User: The target is a DUF4259 domain-containing protein from Clostridia.

Target sequence: MGIWGLDIYDDDLAMDIKREFEEYLEQGMDENEALEEVIFNNDSLLEEVEECGTFILVLGVLLKENQITNSKIDKLLRELKNNKEYWNYVRDNSNDLYESRMDLLKELI

Starting minibinder: MPETADEAIRAARELLERWRAGGINGLTEADQKFLMRLQPAARRALARMGDSPEAREREAELKSLFNELNRPQRVILRARERQ

The two are predicted to dock like this:
Amino acid sequence: MGIWGLDIYDDDLAMDIKREFEEYLEQGMDENEALEEVIFNNDSLLEEVEECGTFILVLGVLLKENQITNSKIDKLLRELKNNKEYWNYVRDNSNDLYESRMDLLKELI
Amino acid sequence: MPETADEAIRAARELLERWRAGGINGLTEADQKFLMRLQPAARRALARMGDSPEAREREAELKSLFNELNRPQRVILRARERQ
């Protein structure tokens, strides 16, 4: 886990996803276009227990930061809430990270 | 910049071959920037094909190629930021 702290952007993957999103904005996409492009290029992360939560959470954070909605990402956030494999993985690594990520999810839903 | 899905597939395959052969030495910062433009161009090319078995086949291959290329892209991006 490329995680440097408890903030979502302390995770290397989350920063990489944010950078990819910002590049698409610089190319002239609107925010929803950019997020859809990010999802298209990285959808295999959804199948990885170690990465899926970070990927979904950063997508949710990007929605909030940009004051937009996206039904696909909203569905992913709701499904993440019930993803026992992910939450067991995070909790087994750090109870503090687990609590921080769960609090973040509650804020994004 | 590729205009068709088949052209985008060939370009993505070439990048992946160079990465597999040489790692960070096989791909450059310019290649990373090209990949970032190639991905949206491929999606536009797929959209022009409409909804067909041929379009879905090309979409699946492009998704696979781009998912494999995203780790190399991250390596190059991170190396660039250390400069």
């Amino acid at each position: 886990m490329g995680i440097w702290g408890l903030d979502i952007y302390d995770d290397d993957l989350a920063m990489d996803i944010k950078r990819e999103f910002e590049e698409y904005l610089e190319q002239g996409m609107d925010e929803n276009e950019a997020l859809e492009e990010v999802i298209f290029n990285n959808d295999s992360l959804l199948e990885e227990v170690e990465e899926c939560g970070t990927f979904i959470l950063v997508l949710g954070v990007l929605l909030k930061e940009n004051q937009i909605t996206n039904s696909k990402i909203d569905k992913l956030l709701r499904e993440l809430k019930n993803n026992k494999e992910y939450w067991n993985y995070v909790r087994d690594n750090s109870n503090d990270l687990y609590e921080s990520r769960m609090d973040l999810l509650k804020e994004l839903i | 910049m590729p205009e068709t899905a088949d052209e985008a597939i060939r370009a993505a395959r070439e990048l992946l071959e160079r990465w597999r052969a040489g790692g960070i030495n096989g791909l450059t910062e310019a290649d990373q920037k090209f990949l970032m433009r190639l991905q949206p161009a491929a999606r536009r090319a797929l959209a022009r094909m409409g909804d067909s078995p041929e379009a879905r086949e090309r979409e699946a291959e492009l998704k696979s190629l781009f998912n494999e290329l995203n780790r190399p892209q991250r390596v190059i991006l991170r190396a660039r930021e250390r400069q």

The structures and binding effects here all come from computation rather than measurement. What does K63Y, in the binder's third helix, do?

Model: K63Y is predicted to diminish binding sharply. In the starting design, the binder's K63 lies against the target's F40 and forms a salt bridge with its D43. Tyrosine is bulkier and has no positive charge to offer D43, and the mutant has no reliable placement on the target. The starting design remains the running best.

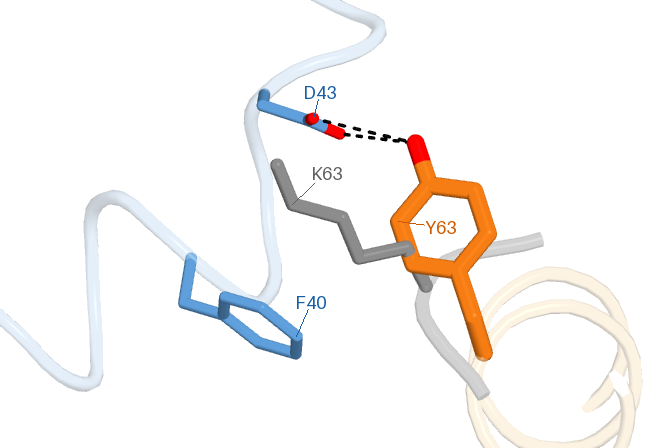
K63Y, with the old side chain in gray, the new one in orange, and target residues F40 and D43 in blue. Dashes in these pictures mark polar contacts in a single prediction; the description keeps to bonds found in a majority of the models.

User: What about R43L, in the binder's second helix?

Model: The modelled interaction gets much weaker. The binder's R43 rests against target residues E37 and F40 and pairs its charge with E37. Leucine keeps some hydrocarbon surface but is shorter and neutral, so the missing salt bridge is a plausible cause. Its own contacts are unknown because the predicted complex is uncertain.

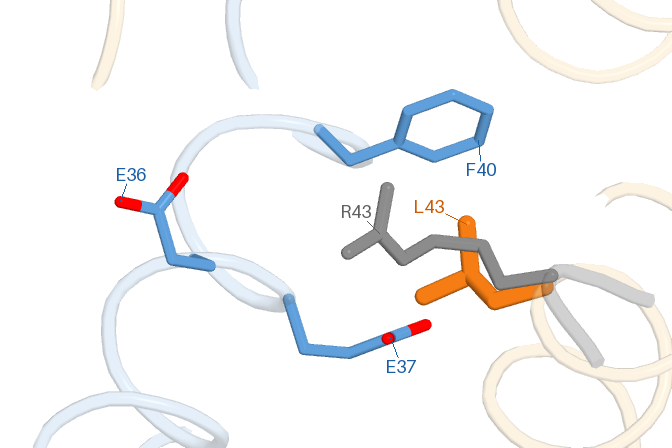
R43L overlaid on the earlier pose, with target residues E36, E37 and F40.

User: And R43Y at the same position?

Model: This design is also predicted to bind far more weakly than the running best. A tyrosine ring could in principle stack against the target's F40, but no dependable binding arrangement emerges. A large side chain alone apparently cannot replace arginine's pairing with the target's E37.

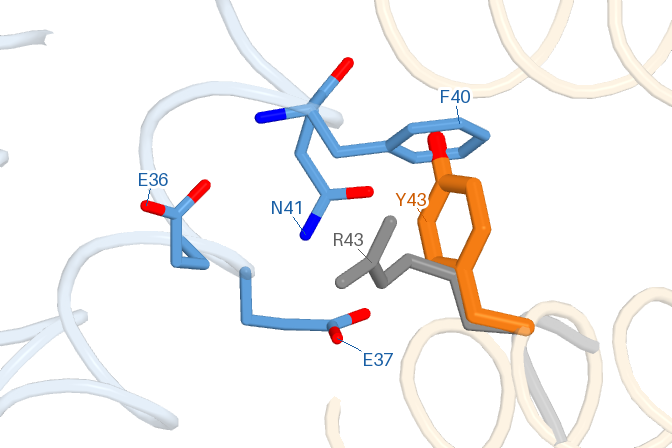
R43Y overlaid on the earlier pose, with target residues E36, E37, F40 and N41.

User: How does K63N fare?

Model: It is predicted to diminish binding greatly. Asparagine is polar, but it has neither the long chain that lysine lays against the target's F40 nor a charge to match D43. The binder's position becomes uncertain, suggesting that the ability to hydrogen-bond is not enough here.

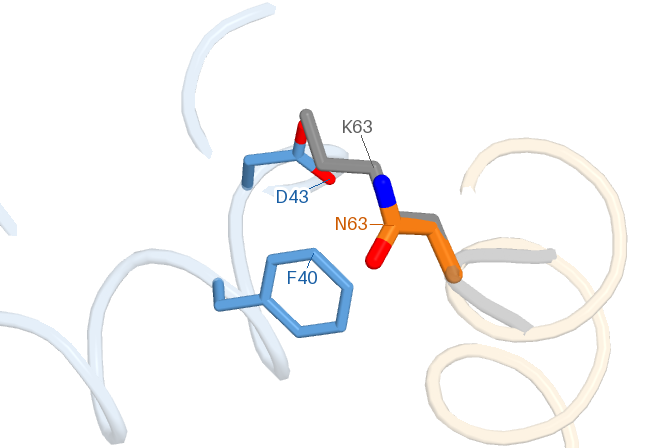
K63N superimposed on the earlier pose, beside target residues F40 and D43.

User: What happens with P40K, in the binder's second helix?

Model: Much weaker binding is predicted. The binder's P40 nestles against the target's Y24 and M29, a small hydrophobic patch that suits proline's compact ring. A long, charged lysine probably fits that patch poorly, though the predicted complex is too uncertain to show where it goes.

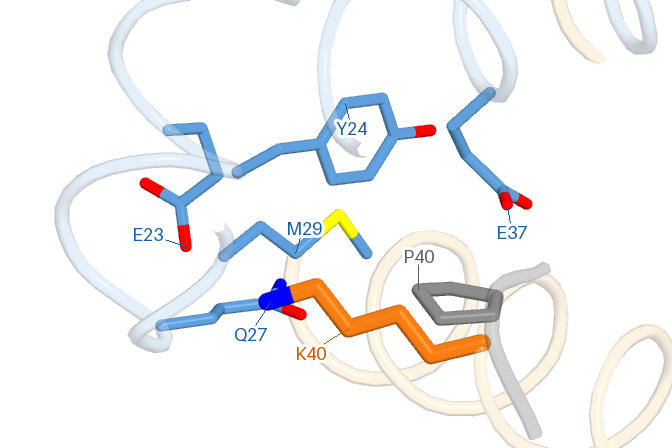
P40K overlaid on the earlier pose, with target residues including Y24, M29 and E37.

User: And M36D, a turn earlier in that helix?

Model: The modelled interaction becomes far weaker, so the starting design is still the running best. The binder's M36 lies across target residues E20, E23 and Y24, and its backbone hydrogen-bonds to Q27. Aspartate removes much of that packing surface and would bring a negative charge near two glutamates. Either could explain why no convincing complex is predicted.

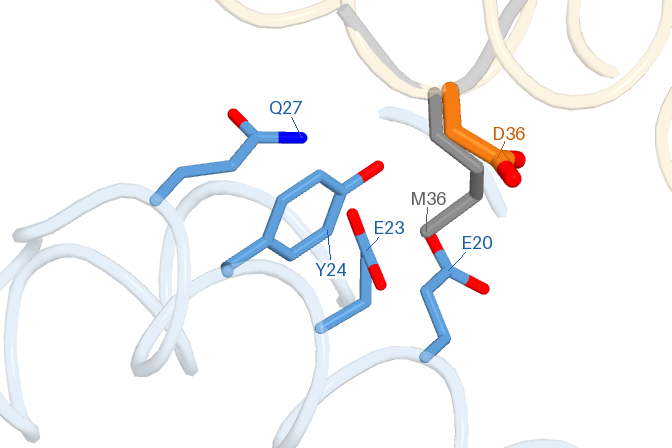
M36D overlaid on the earlier pose, with target residues E20, E23, Y24 and Q27.

User: What does R78K do, toward the end of the binder's third helix?

Model: Predicted binding is about the same, and the mutation is not kept. The binder's R78 forms a salt bridge with the target's D16, whereas lysine finds no lasting partner. Elsewhere, the binder's N70 trades a hydrogen bond to the target's N41 backbone for one to E20, and the binder's E81 stops resting against the target's R19. The bridge may be dispensable, or the new bond may offset its loss.

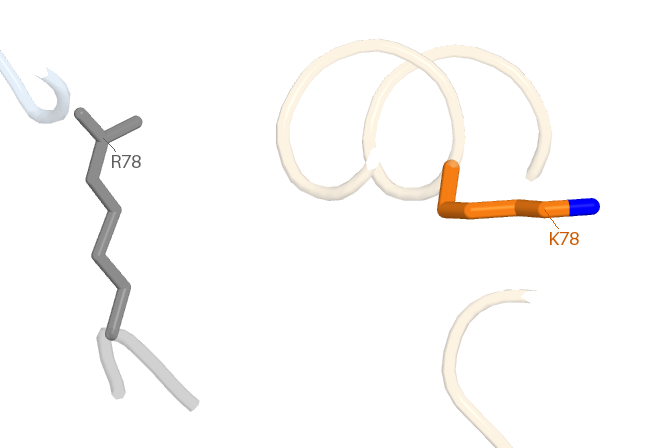
R78K, with the old binder overlaid on the new pose and no target residue near enough to draw.

User: What about R74S, in the same helix?

Model: R74S is predicted to diminish binding. The binder's R74 stretches along target residues L13 and D16 and hydrogen-bonds to N42, placing a positive charge by an acidic surface. Serine is probably too short to span these residues, and the mutant cannot be placed with confidence.

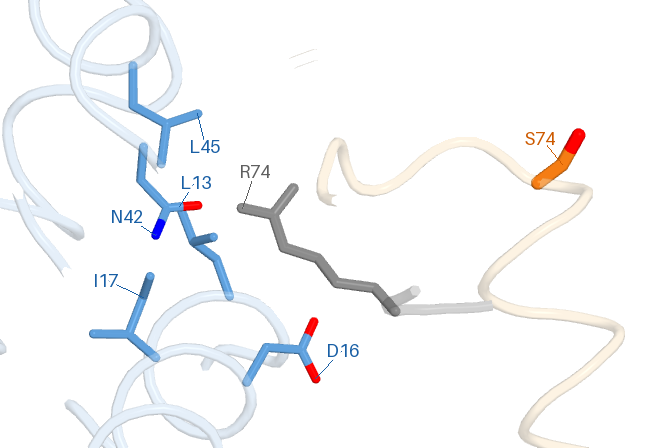
R74S overlaid on the earlier pose, with target residues L13, D16, I17, N42 and L45.

User: How does K63M compare with the running best?

Model: It is predicted to bind much more weakly, with no well-defined complex. Methionine resembles lysine in length and flexibility and could plausibly still cover the target's F40, but it cannot form the salt bridge to D43. Taken with tyrosine and asparagine, this points to the positive charge as a key feature of binder position 63.

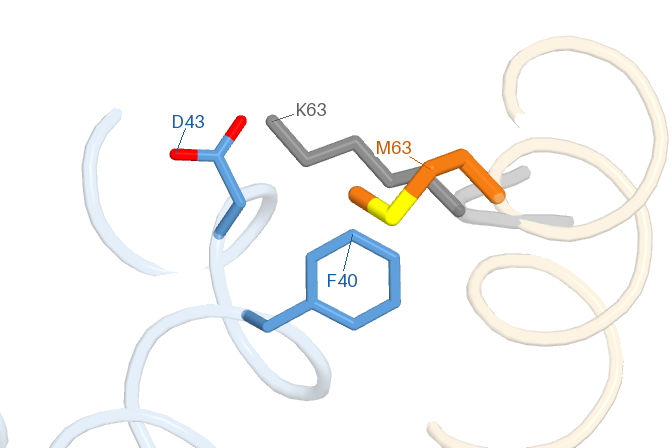
K63M beside target residues F40 and D43.

User: What is the effect of R43E?

Model: The modelled interaction weakens greatly. Glutamate reverses the charge facing the target's E37, so attraction would likely turn into repulsion, and the binder has no trustworthy placement. Leucine, tyrosine and glutamate all lack arginine's positive charge, which may be their shared problem.

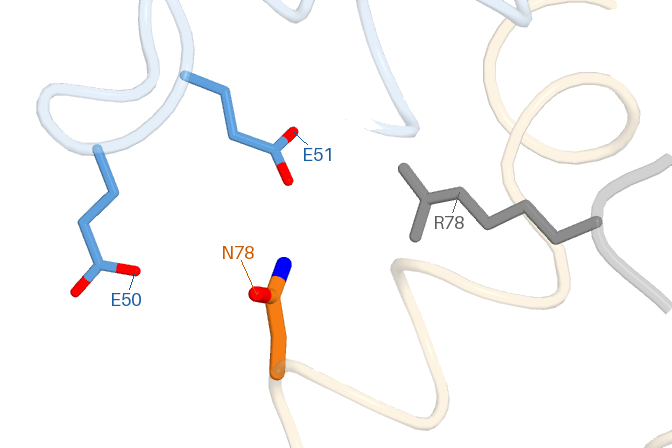
R78N, with the old binder overlaid on the new pose, and target residues E50 and E51.

User: And R78N?

Model: Predicted binding hardly changes, and the starting design stays the running best. Asparagine gives up the salt bridge to the target's D16 and makes no consistent contact, while the binder's E81 again loses its packing against the target's R19. No new contact compensates, so the R78 bridge appears to matter much less than the one removed by R43E.

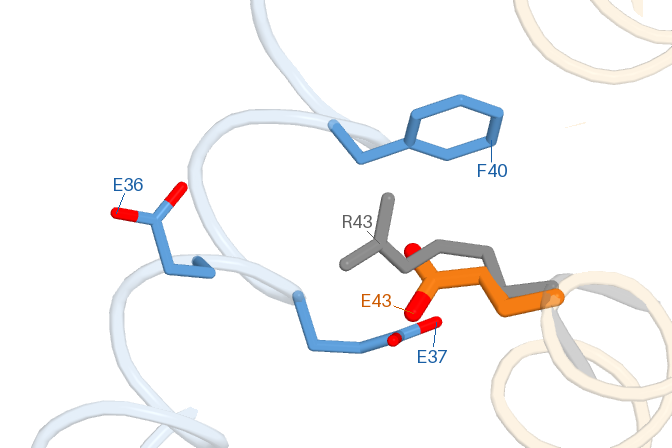
R43E overlaid on the earlier pose, with target residues E36, E37 and F40.

User: What does Q39M, in the binder's second helix, do?

Model: Q39M is predicted to boost binding greatly, and this design becomes the running best. The binder's Q39 hydrogen-bonds to the target's Y24 and leans against N41; methionine keeps only the N41 contact. New contacts appear along the third helix: the binder's N67 meets the target's N41, its N70 hydrogen-bonds to the target's E20, and its L77 reaches the target's R19. A nonpolar side chain may be easier to bury here than an amide, and may let both helices settle more snugly.

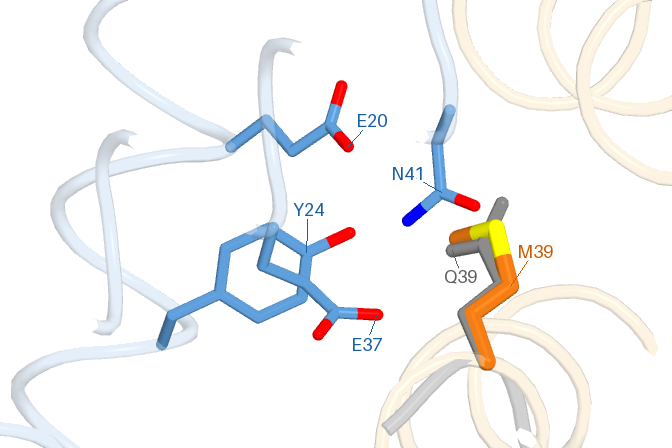
Q39M among target residues E20, Y24, E37 and N41.

User: With Q39M carried forward, what about N70S in the third helix?

Model: The modelled interaction is essentially unchanged, and N70 stays. The binder's N70 hydrogen-bonds to target residues E20 and N42, while the shorter serine only grazes N41 and N42. The binder's R78 shifts its packing from the target's D12 to D16, and its N67 loses contact with the target's N41. The N70 hydrogen bonds seem to add little overall, perhaps because water can replace them.

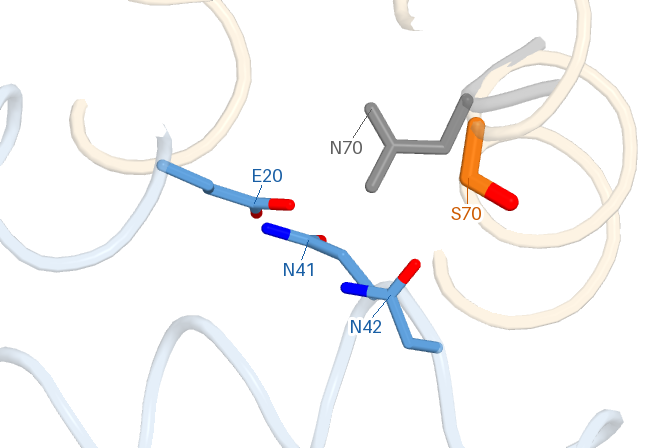
N70S with target residues E20, N41 and N42.

User: How about E81D, near the binder's C-terminus?

Model: This design is predicted to bind more weakly than the running best. The binder's E81 both lies against the target's R19 and forms a salt bridge with it. Aspartate, one carbon shorter, keeps the bridge but loses the packing, which suggests that reach matters in this arrangement.

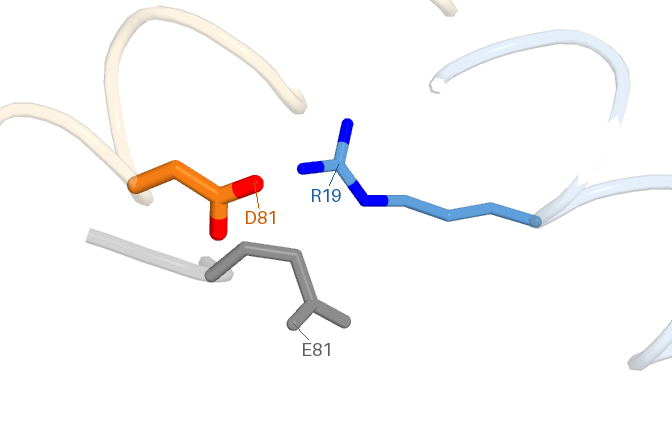
E81D beside target residue R19.

User: And E81R?

Model: It too is predicted to diminish binding, so E81 is retained. Arginine still lies against the target's R19 and gains a salt bridge to D16, but it puts a positive charge next to R19 where there was a negative one. The binder's L77 also loses contact with R19. These costs seem to outweigh the new bridge.

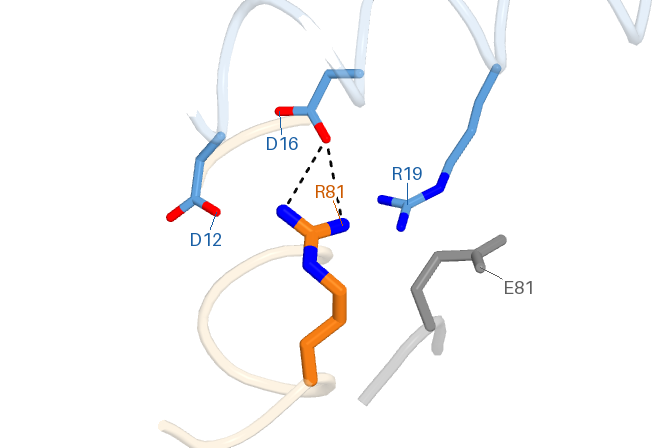
E81R, with the old binder overlaid on the new pose, and target residues D12, D16 and R19.

User: What happens with L77N, also in the third helix?

Model: Predicted binding stays about level, and the mutation is not kept. The binder's L77 rests against the target's R19, whereas asparagine just brushes D16. The binder's R78 gains a salt bridge to the target's D12, but its E81 approaches that same negative charge and stops packing against R19. The contacts of binder residues N67 and N70 with target residues N41 and E20, respectively, are also lost. This end of the helix seems able to rearrange at little net cost.

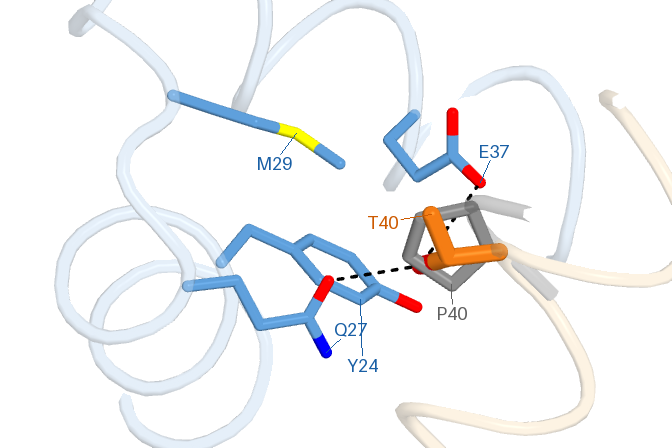
L77N, with the old binder overlaid on the new pose, and target residue D16.

User: What does P72A, within the third helix, do?

Model: The modelled interaction gets stronger, making this design the running best. Neither proline nor alanine has a lasting contact with the target, so the effect is probably indirect. Proline disrupts a helix's backbone hydrogen bonding, while alanine favors a regular helix and may position its neighbors better. The binder's R71 gains a hydrogen bond to the target's S44, and its R78 a salt bridge to the target's D12. The predicted gain comes even though binder residues L77 and E81 stop packing against the target's R19, and E81 moves near the like-charged D12.

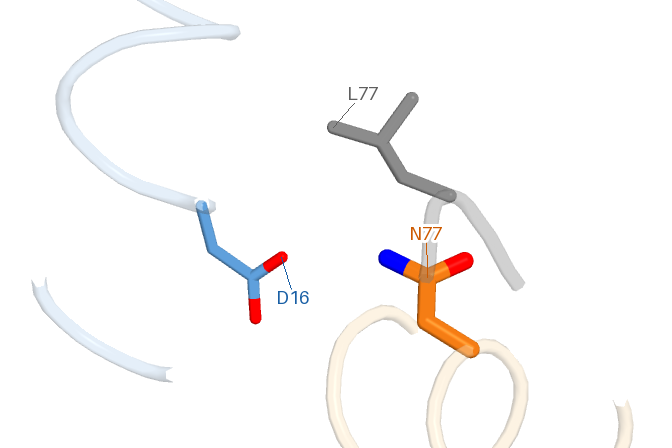
L77N in the preceding design, beside target residue D16.



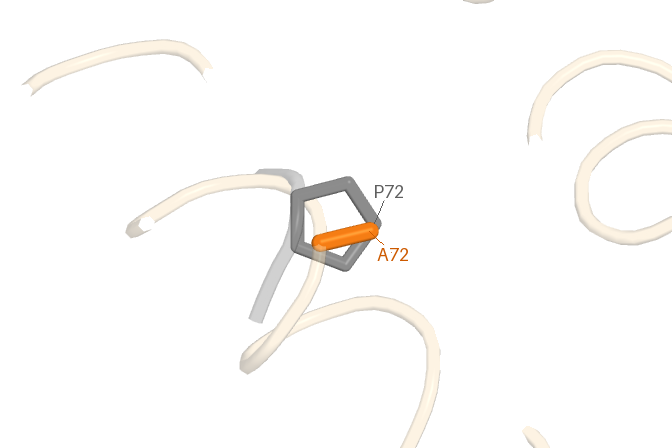
P72A, with no target residue near enough to draw.

User: Which design is best overall, and what does this target want from a binder?

Model: The best is Q39M/P72A, predicted to bind far more tightly than the starting design, with a confidently modelled interface.

Final sequence: MPETADEAIRAARELLERWRAGGINGLTEADQKFLMRLMPAARRALARMGDSPEAREREAELKSLFNELNRAQRVILRARERQ

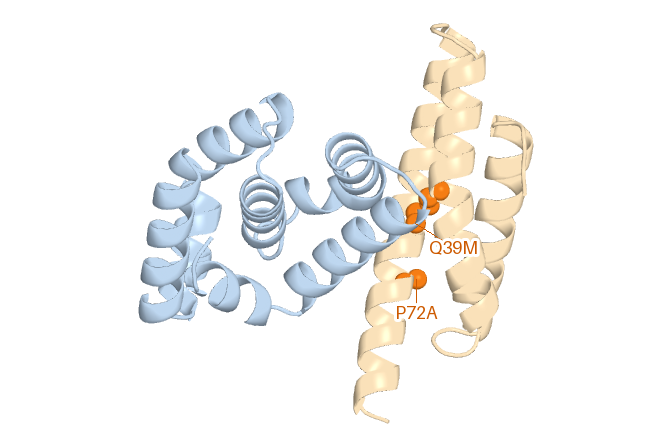
The final complex, with the target in pale blue, the binder in pale orange and the Q39M/P72A side chains as orange spheres.

The predictions favor long, positively charged side chains against this acidic target. Binder residues R43 and K63 both touch the target's F40 while pairing with E37 and D43, respectively, and the binder's R74 spans the target's L13, D16, N42 and L45. They also favor nonpolar packing from the second helix, with M36 and P40 around the target's Y24 and M39 against its N41. The binder's N67 hydrogen-bonds along the target's F40 to S44 stretch, though no mutation tests its importance.

In the third helix, alanine is favored over proline at 72, and positions 70, 77 and 78 tolerate the substitutions tried. Glutamate is preferred at 81 before P72A, but its pairing with the target's R19 is absent from the final model. Above all, the predictions argue against removing the positive charge at binder position 43 or 63, placing an acid at 36, or replacing P40 with lysine or threonine. P40T, made on the Q39M design, is predicted to diminish binding sharply, perhaps because its polar hydroxyl suits the target's Y24 and M29 poorly.